# Reading substitutions in a minibinder against a death-on-curing toxin

The target is a death-on-curing family toxin from a type II toxin-antitoxin system of Phycisphaerae. Its site is a mostly helical surface with a hydrophobic center, bordered by charged side chains and loops.

Target sequence: MPEIVFLSPEDVIQIHRDQIEKYGGSPEVRDSGLLASAISTPESSFQGEYLHPSLPAMGAAYMFHLIQNHPFIDGNKRTGSMCALIFLNQNWAHLQVTVDQLGEMAFGIARSDLSKDQVIEIFEQHVEPYDSSDD

Starting binder, 77 residues: DEEEEAEKLMEEIEKMAEELEKEYGGEDADFTFRILILMLRIYLRRVSKGEATGDELLEKIKFFIDDLAKRIKAKKQ

This is the structural model for those sequences.
């Protein structure tokens, strides 16, 4: 089984600060417990098996939980979206959607119009590996 | 030294991002470069803490620069 590269709390904080620097807003964490929960959920396992058993499912979990948990004062949608994309890219995959589609998904999560299972399904349909199949 | 080399590469990538954004003028270019810049900053931090090697950073840089160039040429067509 290939070793999966997960995002650390430091990675997520760095991504959030970049979004705030670029687009404005408060850099403050609203709830550090909800932040830690959102960061740890994608790599959660039981009896040696991941609860999110694929790269797309793990990416979706980052996006869903960072947006739904609302751990930052500002930038939760952008941070959740970027964390999912960066996680996938670190693992030699990418989410094949447009910027508009990504934004619509983020709004859908924030408004509770999309369930976690729906976000996972979208990721599973649109995540592609970078390997030789990319060409 | 690896940290210094990585910072120079990051500057080169940012300069390349500016040139491509100027030529293609797209939010796609800005979005893609934002991902690349963030990944490189994360790997730079990991290298500086001994959690990753400079070779891993260089491999990631080369791969994503090539991928970005492909995407930009495809859109220019």
């Amino acid at each position: 089984m290939p070793e999966i590269v997960f995002l650390s709390p430091e990675d997520v904080i760095q991504i959030h600060r970049d979004q705030i620097e670029k687009y404005g807003g408060s850099p403050e964490v609203r709830d550090s417990g909800l932040l830690a929960s959102a960061i740890s959920t994608p790599e959660s396992s039981f009896q040696g098996e991941y609860l999110h058993p694929s790269l797309p499912a793990m990416g979706a979990a980052y996006m869903f939980h960072l947006i739904q948990n609302h751990p930052f004062i500002d930038g939760n949608k952008r941070t959740g979206s970027m964390c999912a994309l960066i996680f996938l890219n670190q693992n030699w995959a990418h989410l094949q959607v447009t910027v508009d589609q990504l934004g619509e998904m983020a709004f859908g999560i924030a408004r509770s119009d999309l369930s976690k299972d729906q976000v996972i399904e979208i990721f599973e349909q649109h995540v592609e590996p970078y390997d030789s199949s990319d060409d | 030294d690896e940290e210094e080399e990585a910072e120079k590469l990051m500057e080169e990538i940012e300069k390349m991002a500016e040139e491509l954004e100027k030529e293609y003028g797209g939010e796609d270019a800005d979005f893609t470069f934002r991902i690349l810049i963030l990944m490189l900053r994360i790997y730079l931090r990991r290298v500086s803490k001994g959690e990753a090697t400079g070779d891993e950073l260089l491999e990631k840089i080369k791969f994503f620069i090539d991928d970005l160039a492909k995407r930009i040429k495809a859109k220019k067509q």

The binder's second helix lies across the target's Ile15, Met82, Leu85 and Ile86, and offers arginines to its Asp11 and Asp18. The third helix meets the target's Trp92 and Tyr130. Every structure and outcome here comes from computation, and nothing was tested at the bench. Substitutions always refer to the binder, and each variant is compared with its parent, the best design so far.

1. What does R34Y/R41G/R45K/F64M do to the starting design? Prediction: It ranks far worse. In the parent, binder Arg34 and Arg41 form salt bridges with target Asp18, Arg45 pairs with target Asp11, and Phe64 rests on target Asn89 and Tyr130. The variant cannot be placed reliably, so no single substitution can be blamed.

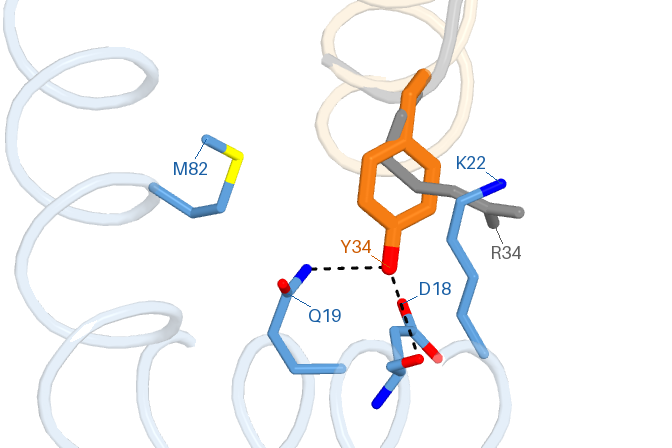
R34Y, with the old side chain in gray, the new one in orange, and target Asp18, Gln19, Lys22 and Met82 in blue. The close-ups each come from a single predicted structure, whose polar contacts are dashed; a bond that most other predictions lack is treated as absent in the text.

2. How does L38A/R45V fare? Prediction: It underperforms in silico. Binder Leu38 covers target Ile15, Asp18 and Ile86, whereas alanine reaches only Ile86. Valine at 45 gives up the salt bridge to target Asp11 and the hydrogen bond to Gln14. Either thinner packing or lost polar bonds could be responsible.

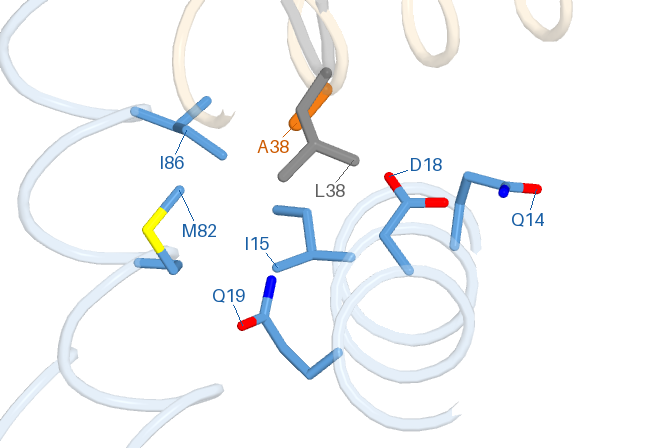
L38A beside target Ile15, Asp18 and Ile86.

3. What comes of T32E/I35V/L38M/M39H? Prediction: It ranks better and becomes the parent. Binder His39 stays against target Ile86 and Asn89 and adds a backbone hydrogen bond to Gln90. The flexible Met38 lies along target Gln14, Asp18 and Ile86, Val35 still meets target Met82 and Leu85, and Glu32 makes no lasting contact. The helix may sit better on the center of the site, but the credit belongs to the set.

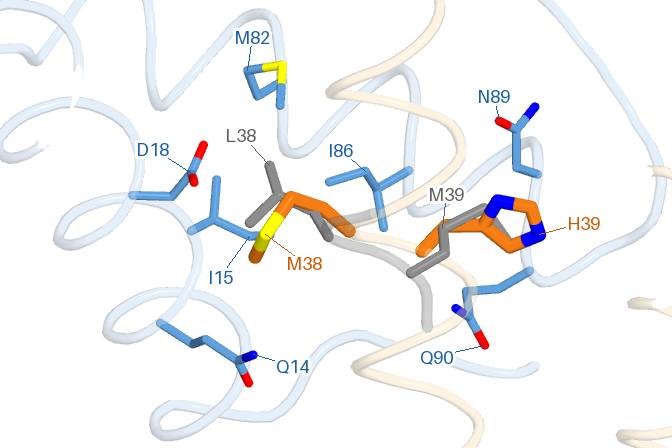
L38M/M39H among target Gln14, Asp18, Ile86, Asn89 and Gln90.

4. Where does D30A/M38K/R45Y/F63Q land? Prediction: It is strongly harmful in silico. The parent's side chains here pair with target Lys22, Glu10 and Asp11 and cover Ile86, Trp92 and Tyr130, while the variant finds no dependable placement. Burying a lysine's charge near the hydrophobic center is one plausible cost.

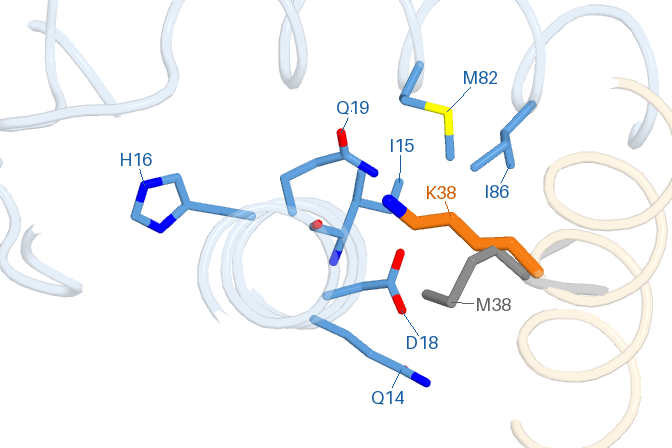
M38K, with the variant overlaid on the parent's pose, near target Ile15, Asp18, Met82 and Ile86.

5. What is the effect of R34K/Y43S? Prediction: It ranks about level, and the parent stays. Binder Lys34 lacks arginine's salt bridge to target Asp18, while Ser43 hydrogen-bonds to target Gln90, which tyrosine only grazes. Either the bridge is dispensable or the changes offset each other.

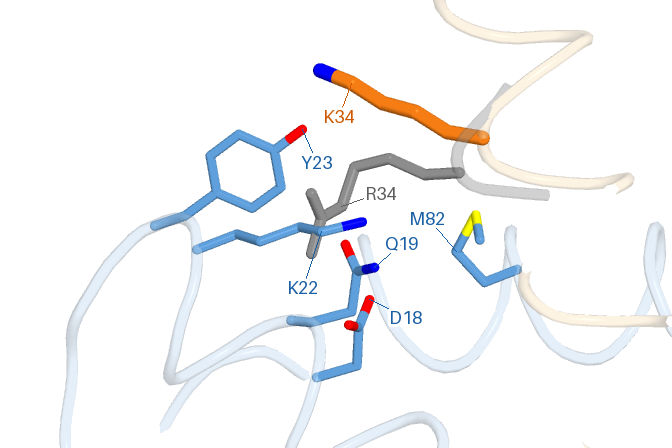
R34K near target Asp18, Lys22, Tyr23 and Met82.

6. How does E27V/I42V/E59Q/F63W compare? Prediction: It ranks worse. Binder position 42 loses target Ile15, and positions 59 and 63 both lose target Trp92, although the new tryptophan still meets Tyr130. Position 27 only brushes target Val99 either way. Poorer coverage of hydrophobic side chains is a likely explanation.

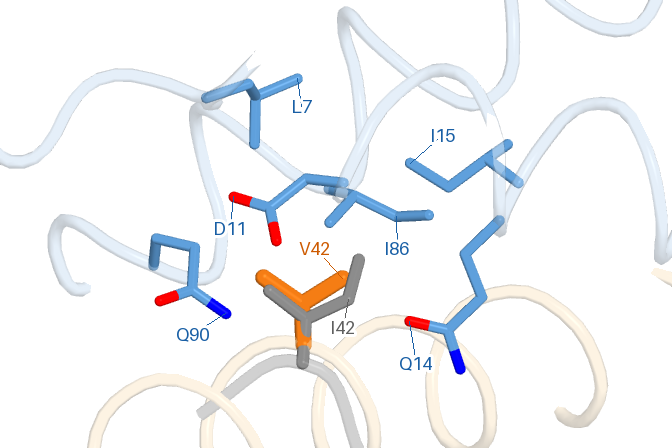
I42V beside target Asp11, Ile15 and Gln90.

7. What happens with D30E/F63L? Prediction: The pair underperforms in silico. Binder Glu30 drops the salt bridge that aspartate makes to target Lys22. Leucine at 63 keeps target Trp92 but trades Tyr130 for Ser132, suggesting that a flat phenyl ring spans these aromatic residues better than a branched chain.

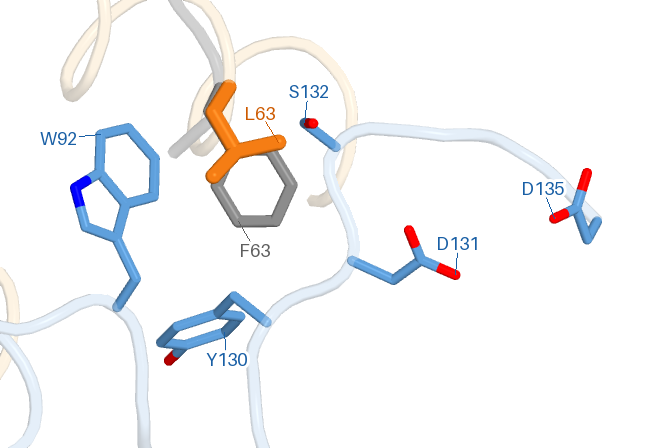
F63L near target Trp92, Tyr130 and Ser132.

8. Does I42N/E59I change the ranking? Prediction: Yes, it ranks worse. Binder Asn42 gains a hydrogen bond to target Gln90 but leaves Ile15, and Ile59 loses glutamate's contact with target Trp92. A new polar bond apparently does not repay the lost packing.

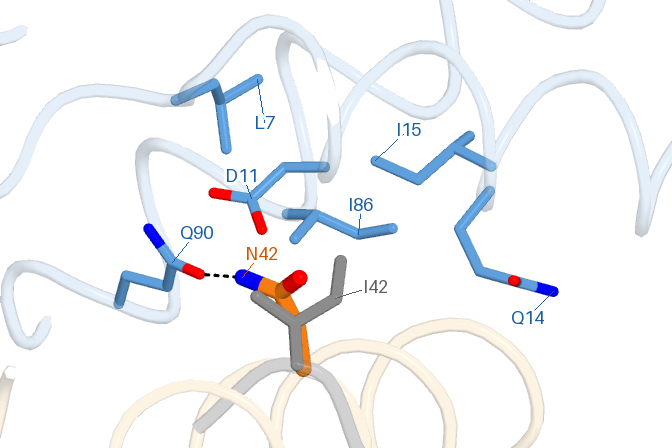
I42N with target Asp11, Ile15 and Gln90.

9. What about R34H/E59Y? Prediction: The pair is expected to be harmless, with no clear gain, so the parent stays. Binder His34 replaces the salt bridge to target Asp18 with a hydrogen bond, and Tyr59 leans on target Trp92 as glutamate does. Keeping the same partners may explain the tie.

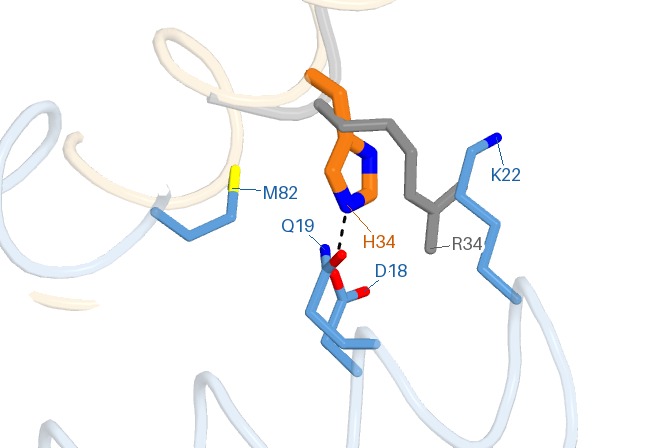
R34H beside target Asp18 and Lys22.

10. How does D30Y/K60Y perform? Prediction: It underperforms in silico. Binder Tyr30 cannot form a salt bridge with target Lys22. At 60, lysine hydrogen-bonds to the target backbone at Asn89 and Gln90, whereas tyrosine loses the Asn89 bond while staying on Trp92. A flexible amine may suit these carbonyls better than a rigid phenol.

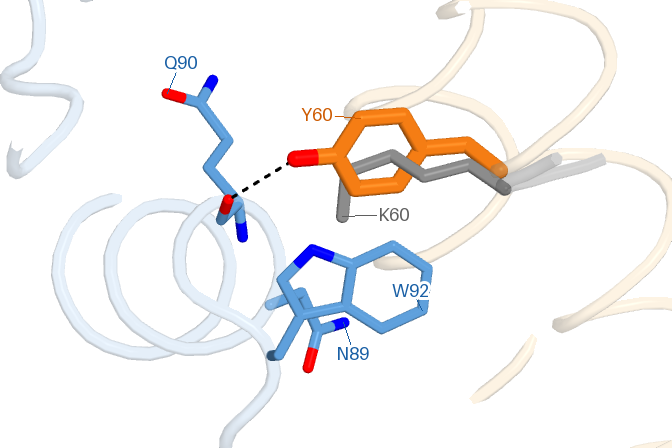
K60Y near target Asn89, Gln90 and Trp92.

11. What follows from F31L/E51K? Prediction: It outperforms the parent in silico and is carried forward. Binder Leu31 keeps target Leu85 and Val99 but gives up phenylalanine's reach to Met82 and Leu102, while binder Val35 picks up target Ile86. Position 51, in a loop, has no persistent target contact before or after. The contacts do not readily explain the gain.

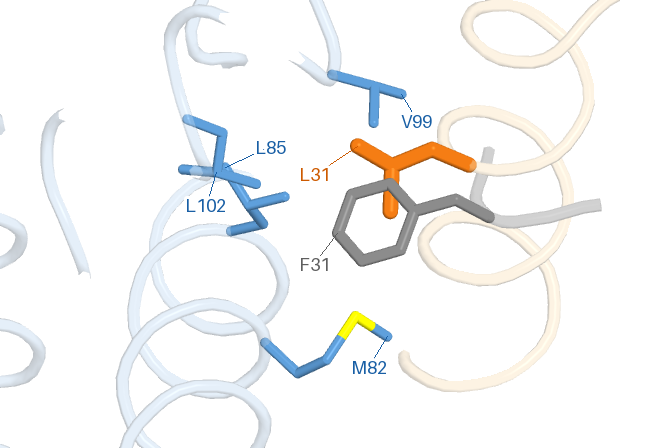
F31L among target Met82, Leu85, Val99 and Leu102.

12. Where does E27H/H39E/R45V rank? Prediction: It ranks far worse. Binder Glu39 loses histidine's contact with target Ile86 and the backbone hydrogen bond to Gln90, and Val45 loses arginine's bonds to target Asp11 and Gln14. Histidine at 27 removes a like-charge approach to target Asp100, but any relief is outweighed, perhaps by placing a carboxylate beside the hydrophobic center.

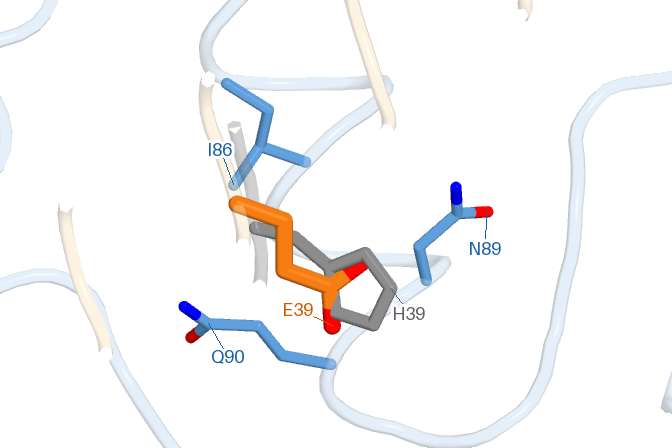
H39E beside target Ile86, Asn89 and Gln90.

13. What does L36I/E59Y/D67F do? Prediction: It is helpful in silico and becomes the parent. Binder Phe67 settles against target Tyr130, where aspartate has no stable contact. Tyr59 takes over glutamate's place on target Trp92, and Ile36 remains peripheral. More aromatic packing plausibly drives the gain, which comes even though binder Arg45 lets go of target Asp11 and Gln14. No substitution is isolated here.

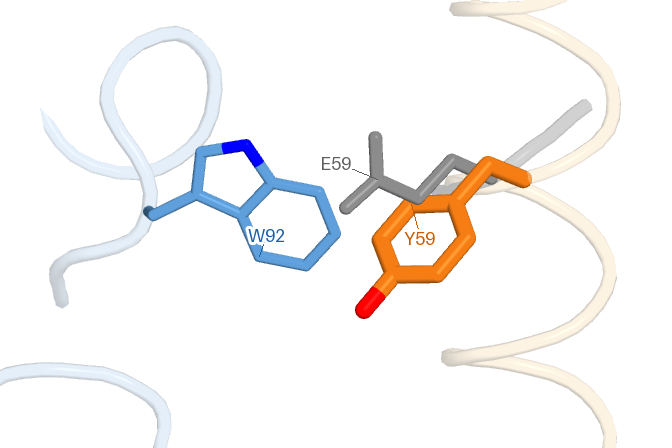
E59Y next to target Trp92.

14. How does R46Y/F63V fare? Prediction: It ranks worse. Binder Arg46 forms a salt bridge with target Asp11 and hydrogen-bonds to Gln90 and the Phe6 backbone, whereas tyrosine bonds only to Asp11 and rests on Val5. Valine at 63 keeps target Trp92 but falls short of Tyr130, Asp131 and Ser132. Both losses may matter.

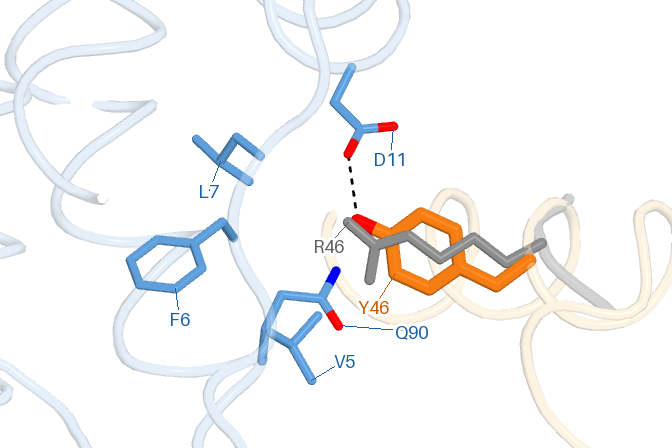
R46Y near target Val5, Phe6, Asp11 and Gln90.

15. What results from R46Y/K60Y/F63M/K70R? Prediction: It underperforms by a wide margin in silico. Binder Tyr46 again offers target Asp11 a hydrogen bond in place of a salt bridge. Tyr60 loses the bond to the target's Asn89 backbone, Met63 holds only target Trp92, and position 70 hardly engages either way. Weakening both binder helices at once may account for the size of the drop.

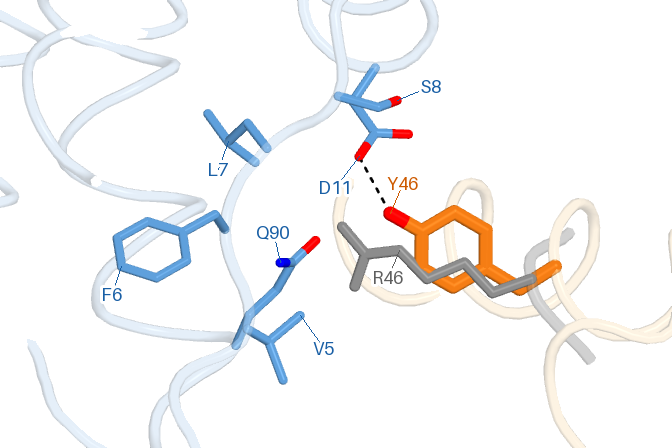
R46Y with target Phe6, Leu7, Asp11 and Gln90.

16. What is the outcome of E18N/Y43A/D66R? Prediction: It is harmful in silico. Binder positions 18 and 66 have no lasting target contact, and Ala43 gives up only a glancing one with target Gln90. Binder His39 loses its backbone hydrogen bond to Gln90, hinting at an indirect shift, but the direct contacts explain little.

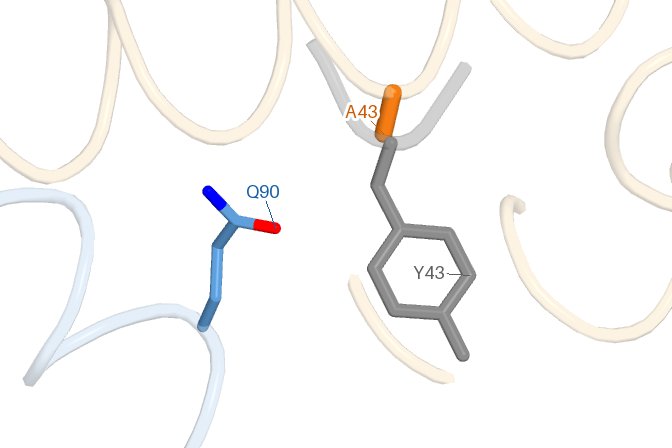
Y43A beside target Gln90.

17. How does D28Y/E32V/I36M/Y43S compare? Prediction: It ranks far worse. Binder Asp28 sits against target Thr98 and hydrogen-bonds to the Val99 backbone, and tyrosine does neither. Positions 32 and 43 lose faint contacts, while Met36 gains target Tyr130. Binder His39 and Arg46 also lose their hydrogen bonds to target Gln90, so the helix may be seated differently along its length.

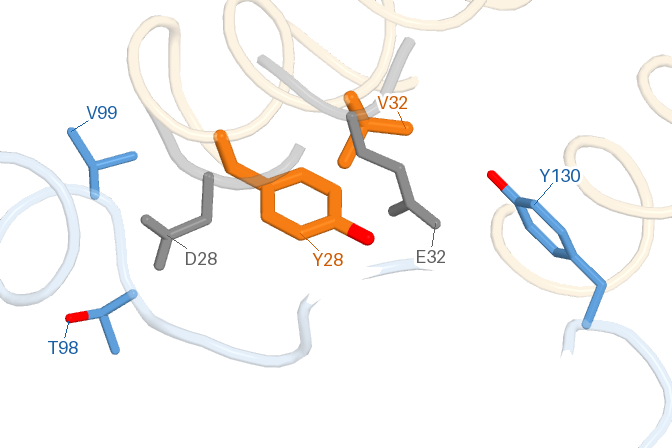
D28Y/E32V near target Thr98, Val99 and Tyr130.

18. What happens with I42V/A52M? Prediction: The pair underperforms in silico. Binder Val42 touches target Asp11 and Gln90 instead of Ile15, and loop position 52 stays out of the interface. As in variants 6 and 8, replacing isoleucine costs the Ile15 contact, which suggests that its nonpolar reach matters.

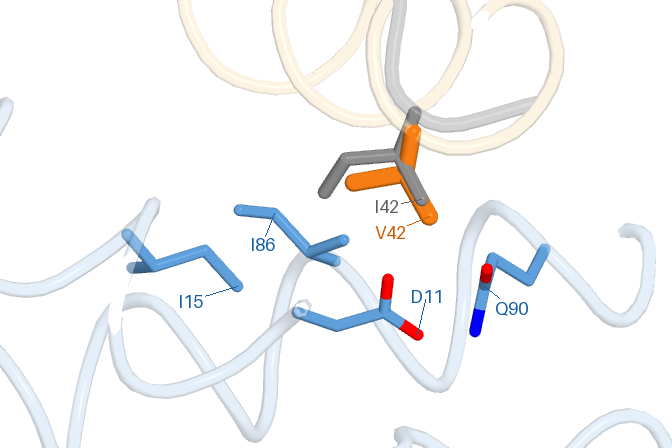
I42V among target Asp11, Ile15, Ile86 and Gln90.

The best design overall is variant 13, which carries F31L/T32E/I35V/L36I/L38M/M39H/E51K/E59Y/D67F. It ranks far better than the start, and its interface is predicted with confidence.

Final sequence: DEEEEAEKLMEEIEKMAEELEKEYGGEDADLEFRVIIMHLRIYLRRVSKGKATGDELLYKIKFFIDFLAKRIKAKKQ

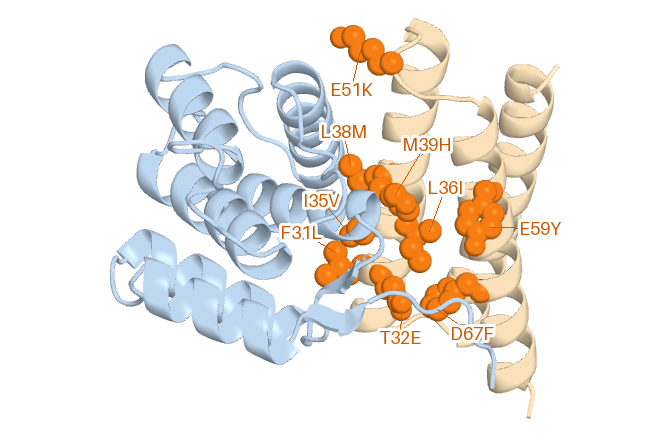
The final complex, with the target in pale blue, the binder in pale orange, and side chains that differ from the start as orange spheres.

On the binder's second helix, the predictions favor moderately sized nonpolar side chains: Leu31, Val35, Met38 and Ile42 together cover target Val99, Leu85, Met82, Ile86 and Ile15. Around them they favor polar anchors, with binder Asp28 at the target's Val99 backbone, His39 at target Gln90, and Arg46 at target Asp11 and the Phe6 backbone. Binder position 34 appears to tolerate lysine or histidine.

On the third helix, they favor aromatic Tyr59, Phe63, Phe64 and Phe67 against target Trp92 and Tyr130, with binder Lys60 reaching the target's Asn89 backbone.

Because substitutions come in groups, the cautions for each binder position are inferences. The predictions argue against alanine or lysine at 38, glutamate at 39, valine or asparagine at 42, tyrosine at 28, 46 or 60, and replacing Phe63. They also favor keeping Arg45, since every variant lacking it ranks worse, although it makes no steady contact in the final model.